Target, a MoaD/ThiS family protein from Actinomycetes: MAHRAVDDQQNQTASESPRVTVRYWAAARAAAGVDEETIFGRNVAEVLTAAVRAHDGDLRFERVLRLSSILVGEAPVGTRELETVVVESGDVLEILPPFAGG

Starting design, a 93-residue minibinder: MSREQIIRFMIELLRRYLEVLDENPDAPPADIEDLMMEAAYNAAKEMGYPPDPYYFPDEIKVMIVRLFRALREGKDQKKVAKSMLRKYEKELQ

Predicted structure:
């Protein structure tokens, strides 16, 4: 009862987390082991954190995400702080790793 | 990078993408993506650009993502790449 009520209130206040597709290209796909996956989060930072958790905190995967360019659809995150980039259900995050020799 | 350098680099990337496609007509999309990223690295090195991923403006990255989405969606990759190439060649001239 009390645990459920607190969870319900917090969920309503923070909104239900958007359902986002994270899509991995090239070396990011190799690090993720999948082409894409569904992750829930309200902003890019939350989505990337949840993605790392879904991959058991794999340090190589986390490093590739940190080095990668992130786009929401065709809109690059650029220099914005990841916590400020809001996402909505149905959004796609494109993960493009840097050019790599070897 | 100057605007002209950006356009010339994007043109070079598109030409290399067309070569990857020509040389690998039966390769799955994942292999084309990997080959293209290697080609982009080699192009940057040959043209004298630093290996720093932050040196390249986001416009180049957007172009690559557009190519790769079209690839996974099964669109005609040579047509997509040639259309972009004509656009950037016209802008340069």
């Amino acid at each position: 009862m009390a645990h459920r009520a607190v969870d319900d209130q917090q969920n309503q206040t923070a909104s239900e987390s958007p359902r986002v597709t994270v899509r991995y290209w090239a070396a990011a796909r190799a690090a993720a082991g999948v082409d894409e996956e569904t992750i829930f989060g309200r902003n890019v930072a939350e989505v990337l954190t949840a993605a790392v958790r879904a991959h058991d905190g794999d340090l190589r995967f986390e490093r590739v995400l940190r080095l990668s360019s992130i786009l929401v659809g065709e809109a690059p995150v650029g220099t914005r702080e990841l916590e400020t980039v809001v996402v909505e259900s149905g959004d796609v995050l494109e993960i493009l790793p840097p050019f790599a020799g070897g | 990078m100057s605007r002209e350098q950006i356009i010339r680099f994007m043109i070079e990337l598109l030409r290399r993408y067309l070569e990857v496609l020509d040389e690998n007509p039966d390769a799955p999309p994942a292999d084309i993506e990997d080959l293209m990223m290697e080609a982009a690295y080699n192009a940057a090195k040959e043209m004298g650009y630093p290996p720093d991923p932050y040196y390249f403006p986001d416009e180049i990255k957007v172009m690559i993502v557009r190519l790769f989405r079209a690839l996974r969606e099964g669109k005609d990759q040579k047509k997509v790449a040639k259309s972009m190439l004509r656009k950037y060649e016209k802008e340069l001239q």

The site on the target spans strand residues Trp25, Leu71 and Leu96 and the C-terminal tail around Phe99, with charges at Arg29, Glu74 and Glu94. The binder covers it mainly with helices 2 and 3 and the loop between them. The structures here are models, and every effect on binding is a prediction, not a measurement. Each candidate is built on the working design, the best so far, which at first is the starting design.

K61L replaces a helix 3 lysine that hydrogen-bonds to target Ser69 and touches Leu96. With K61L on the binder, predicted binding is about level with the working design, and the substitution is not kept. The leucine touches target Pro76 instead, which may offset the lost contacts.

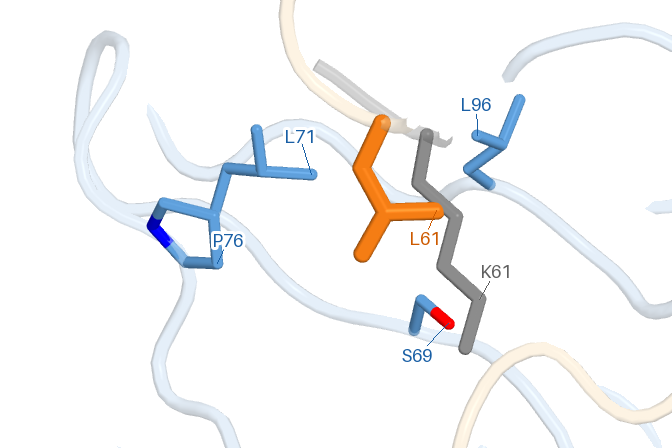
K61L near target Ser69, Pro76 and Leu96, with the old side chain gray, the new one orange and target residues blue. Throughout, dashed lines are the polar contacts of just the one model drawn; some don't hold up in repeat predictions, and the text doesn't count them.

E33L replaces a helix 2 glutamate that lies against target Trp25 and Ala26, hydrogen-bonds to the Ala26 backbone and forms a salt bridge with Arg29. In the model, this variant seems to bind less strongly than the working design. Leucine keeps only the Trp25 contact, and the likely cost is the two polar links it cannot make.

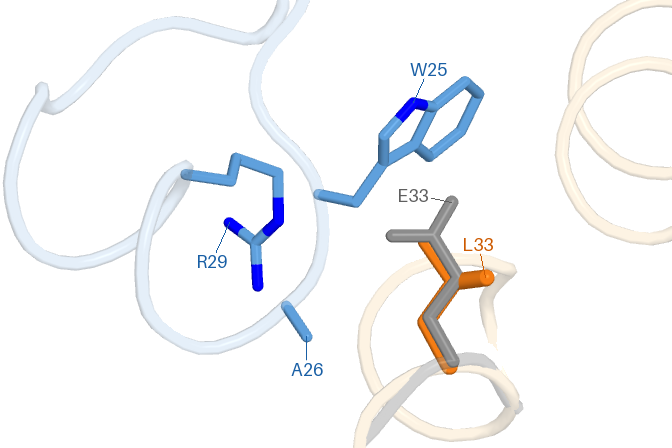
E33L beside target Trp25, Ala26 and Arg29.

A40N/F68D changes helix 2 Ala40, which touches target Phe99, and helix 3 Phe68, which rests on target Trp25 and Leu96. Once both are in the sequence, affinity is expected to be far lower. Asn40 makes no stable contact, while Asp68 stays on Trp25 but comes near target Glu94. Charge repulsion and lost nonpolar packing probably both contribute.

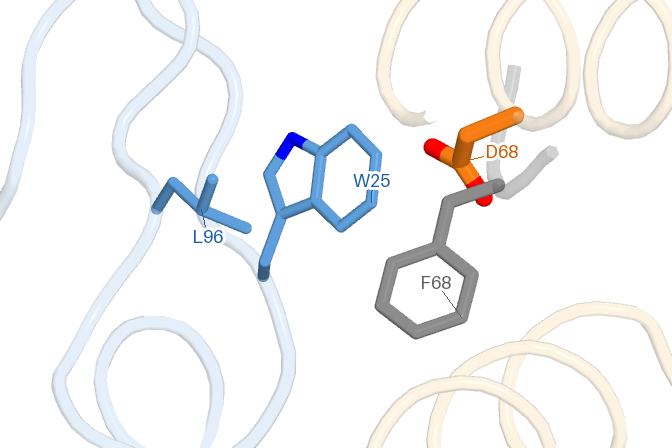
F68D beside target Trp25 and Leu96.

F9V/A40L alters two binder residues that touch target Phe99, Phe9 in helix 1 and Ala40 in helix 2. The modeled interaction with the target suffers. Leu40 reaches Phe99, but Val9 does not, and binder Ile64 loses it too. Shifting bulk between the helices may distort the pocket around that ring.

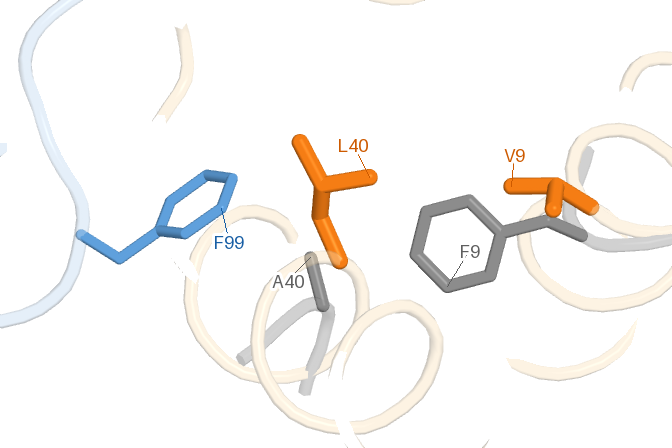
F9V/A40L around target Phe99.

M37F replaces a helix 2 methionine lying across target Ala26, Leu96, Pro97 and Phe99. In this variant, predicted recognition of the target is poorer than in the working design. The ring keeps those partners and adds Pro98, but binder Phe9, Lys61 and Val65 each lose an interaction. A rigid side chain may displace neighbors that flexible methionine accommodates.

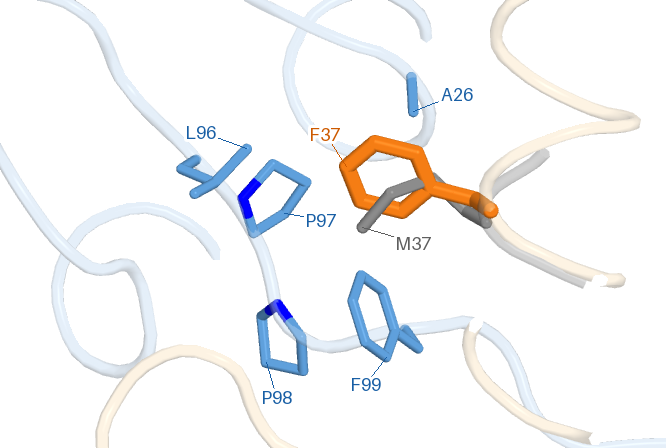
M37F among target Ala26, Leu96, Pro97, Pro98 and Phe99.

Y41R/P53I changes helix 2 Tyr41, which covers target Phe99 and Ala100, and the binder's loop residue Pro53, which meets target Pro98. Computed binding comes out near parity with the working design, which stays as it is. Arg41 keeps Phe99 and hydrogen-bonds to the Ala100 backbone, while Ile53 touches target Leu96 and Phe99. Binder Phe9 and Ile64 lose Phe99, so gains and losses plausibly cancel.

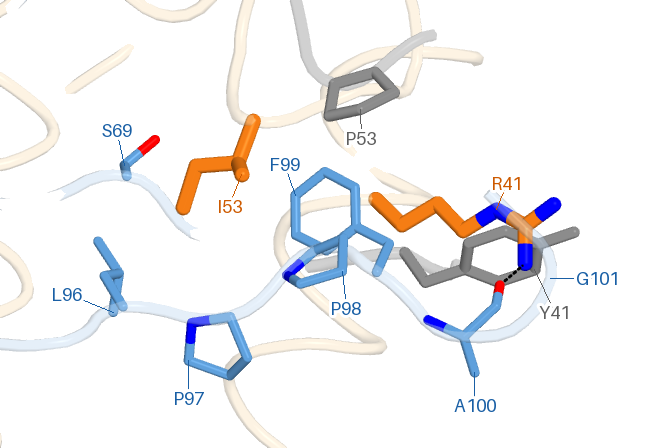
Y41R/P53I along target Leu96 through Gly101.

Y41F/V65Y removes the hydroxyl from the same tyrosine and enlarges helix 3 Val65, which touches target Leu71, Glu94 and Leu96. With this pair on the binder, predicted binding is down. Phe41 adds target Gly101, and Tyr65 adds target Trp25 and a hydrogen bond to Glu94. However, binder Met37 and Ile64 come off Leu96, perhaps because the larger residue props the surfaces apart.

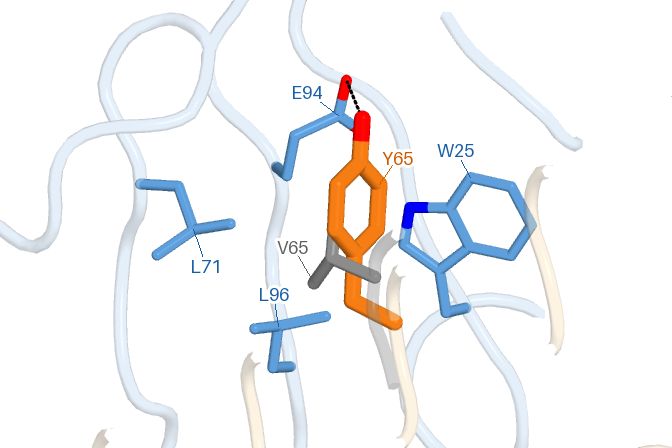
V65Y among target Trp25, Leu71, Glu94 and Leu96.

E33I/D34P replaces both helix 2 residues that form salt bridges with target Arg29. The modeled variant appears to bind less strongly than the working design. Ile33 touches target Trp25 and Ala26 without any polar link, and Pro34 has no lasting contact. The lost charge pairing is a likely cause, and proline may also disturb the helix.

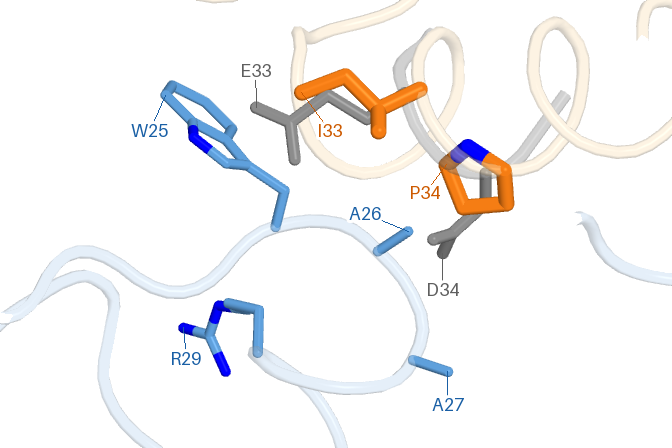
E33I/D34P near target Trp25, Ala26 and Arg29.

R72E reverses the charge of a helix 3 arginine that touches target Trp25, hydrogen-bonds to the Tyr24 backbone and sits near the like charges of Arg23 and Arg29. Once R72E is in the sequence, predicted affinity is lower. Glu72 keeps Trp25 and pairs with Arg29, but binder Asp34 loses its own pairing there. The substitution seems to trade one salt bridge for another while giving up the backbone bond.

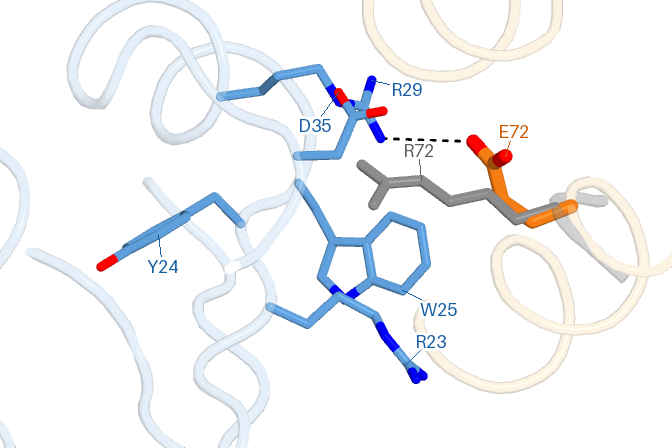
R72E among target Arg23, Tyr24, Trp25 and Arg29.

A40I/Y41I changes neighboring helix 2 residues that both touch target Phe99, the tyrosine also reaching Ala100. The predicted interaction suffers. Ile40 has no consistent partner, Ile41 holds only Phe99, and binder Phe9 and Pro53 lose the target's tail. Adjacent beta-branched side chains may be a poor shape for cradling it.

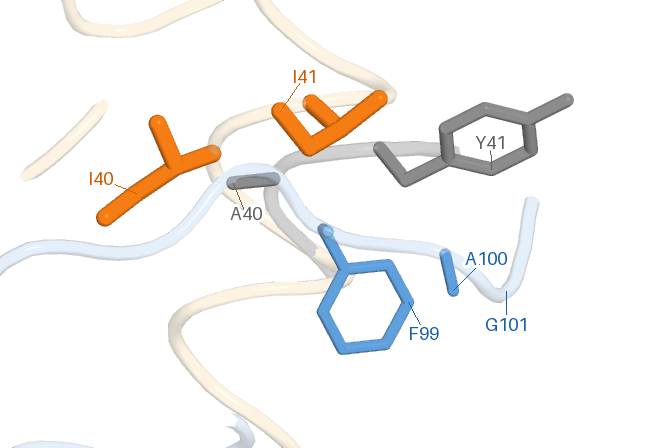
A40I/Y41I beside target Phe99, Ala100 and Gly101.

V62H/I64F enlarges two helix 3 residues, Val62 on target Pro76 and Ile64 on target Leu96 and Phe99. Modeled recognition is far poorer than in the working design. His62 leaves Pro76 to hydrogen-bond with target Glu74, and Phe64 keeps the isoleucine's partners. Crowding is possible, but the contacts do not explain so large a drop.

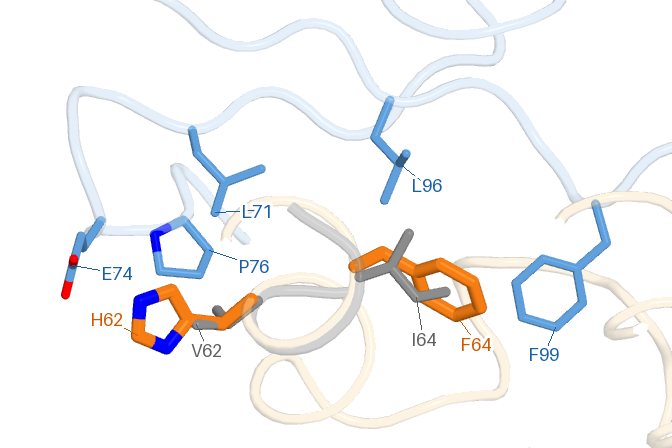
V62H/I64F near target Glu74, Pro76, Leu96 and Phe99.

V65R/R69K changes binder Val65, on target Leu71, Glu94 and Leu96, and binder Arg69, which lies on target Trp25 and forms salt bridges with Glu74 and Glu94. For predicted binding, the result is a large loss relative to the working design. The binder cannot be placed reliably, so its new contacts are unknown. One possibility is that a long, charged residue fits badly in the valine's partly nonpolar site.

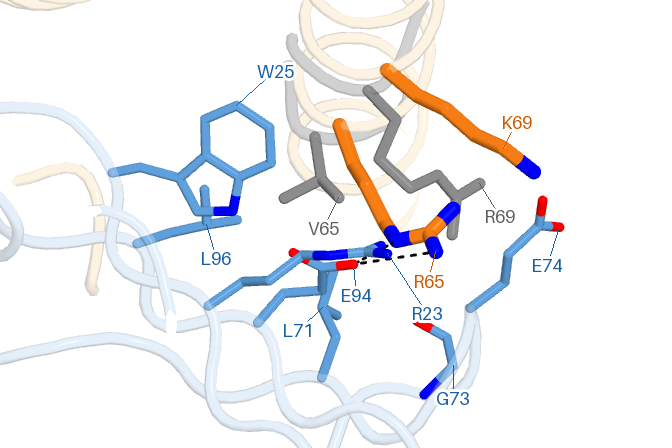
V65R/R69K with target Trp25, Leu71, Glu74 and Glu94.

Y54N/F56Q makes two aromatic residues in the binder's loop smaller and polar: Tyr54, which only grazes target Arg66, and Phe56, which touches target Phe99. With this pair on the binder, predicted binding is up, and the candidate becomes the working design. Asn54 brushes target Leu67, Ser68 and Ser69, Gln56 keeps Phe99, and binder Met37 and Val65 lose target Leu96. Amides may suit this edge better than rings, though the contacts give no clear reason and neither substitution can be credited alone.

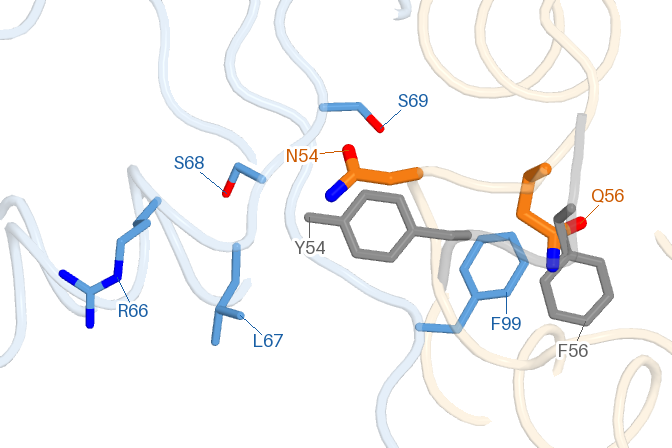
Y54N/F56Q near target Arg66 through Ser69 and Phe99.

R66W replaces the binder's own Arg66, in helix 3, which forms a salt bridge with target Glu74. The variant seems, by prediction, to bind less strongly than the new working design. Tryptophan touches and hydrogen-bonds to Glu74, but a neutral donor is probably a weaker partner for that carboxylate than a positive charge.

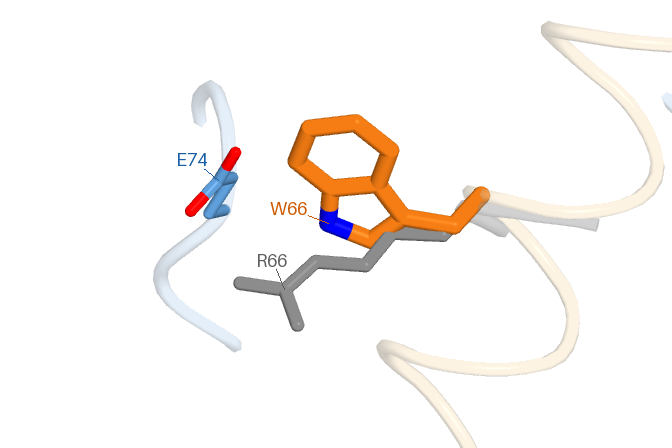
R66W beside target Glu74.

M37W/V62H changes binder Met37, now on target Pro97 and Phe99, and binder Val62, now on target Glu74 and Pro76. Once both are present, computed affinity is far lower. Trp37 adds target Ala26, Leu96 and a hydrogen bond to the Pro98 backbone. His62 again bonds to Glu74, while binder Arg66 loses its salt bridge there. Both candidates with His62 fare very poorly, which casts suspicion on it, but each also carries another bulky substitution.

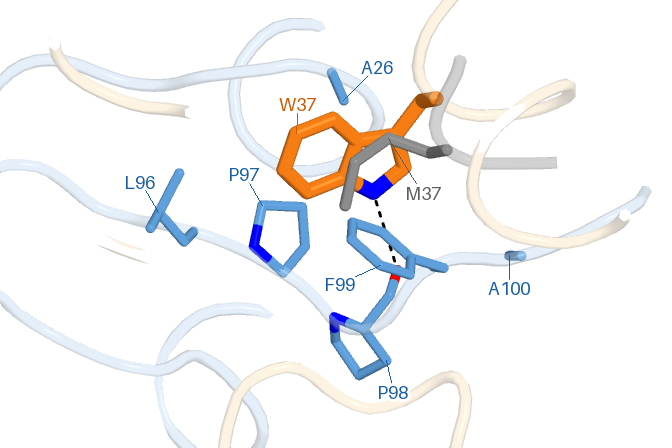
M37W among target Ala26 and Leu96 through Ala100.

F68T shrinks the helix 3 phenylalanine, which rests on target Trp25 in the working design. The predicted interaction suffers greatly. Thr68 still touches Trp25, but binder Arg69 no longer lies against that ring or target Glu74, and the binder's loop makes new contacts with the target's tail. As the earlier candidate with Asp68 also suggests, a large nonpolar side chain here probably helps seat helix 3.

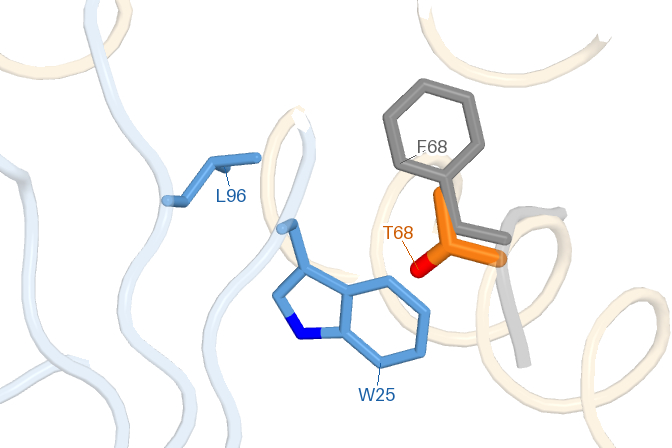
F68T beside target Trp25 and Leu96.

V65L adds a carbon to the helix 3 valine, which now touches target Leu71 and Glu94. Predicted recognition is improved over the working design, and the substitution is kept. Leu65 retains Glu94 and exchanges Leu71 for target Trp25. Leucine seems long enough to reach the indole without the bulk of tyrosine or the charge of arginine.

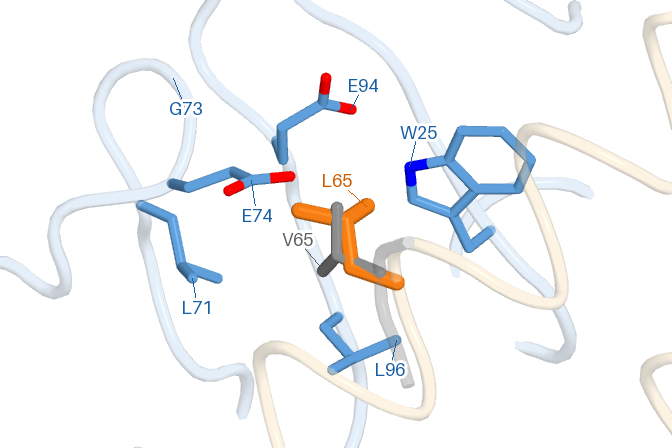
V65L among target Trp25, Leu71, Glu94 and Leu96.

The best design overall carries Y54N/F56Q/V65L, has a confidently modeled interface and is predicted to bind far better than the start: MSREQIIRFMIELLRRYLEVLDENPDAPPADIEDLMMEAAYNAAKEMGYPPDPNYQPDEIKVMILRLFRALREGKDQKKVAKSMLRKYEKELQ

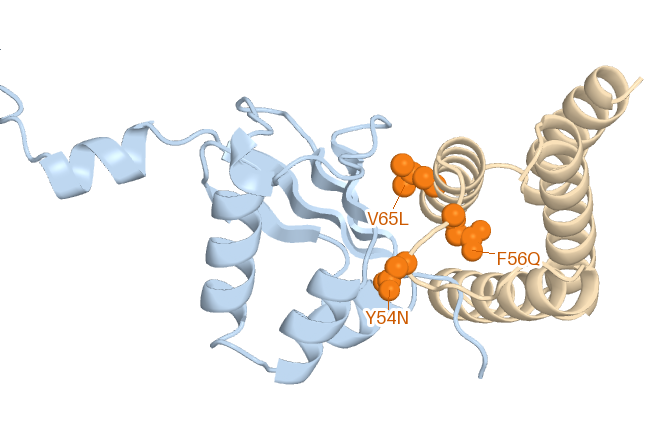
The final complex, with the target pale blue, the binder pale orange and the side chains changed by Y54N/F56Q/V65L as orange spheres.

The predictions favor a binder that fits closely around target Trp25 and Phe99. At Trp25 they favor an aromatic residue at binder position 68 and a medium aliphatic one at 65. Around Phe99 they favor binder Phe9, flexible Met37, small Ala40 and Ile64, with a long side chain such as tyrosine at 41 and the polar pair Asn54 and Gln56 in the loop. The preferred polar links run from binder Glu33 and Arg72 to the target backbone at Ala26 and Tyr24, and from binder Arg66 and Arg69 to target Glu74. Binder position 61 tolerates leucine, and Y41R/P53I is tolerated as a pair.

The predictions disfavor removing those polar links, placing a small polar residue at 68, or enlarging position 37 to a ring. On the less direct evidence of paired substitutions, they also disfavor extra bulk at 40, 62 and 64, and tyrosine or arginine at 65. Added contacts alone are a poor guide on this target, since larger side chains often gain them while their neighbors lose hold.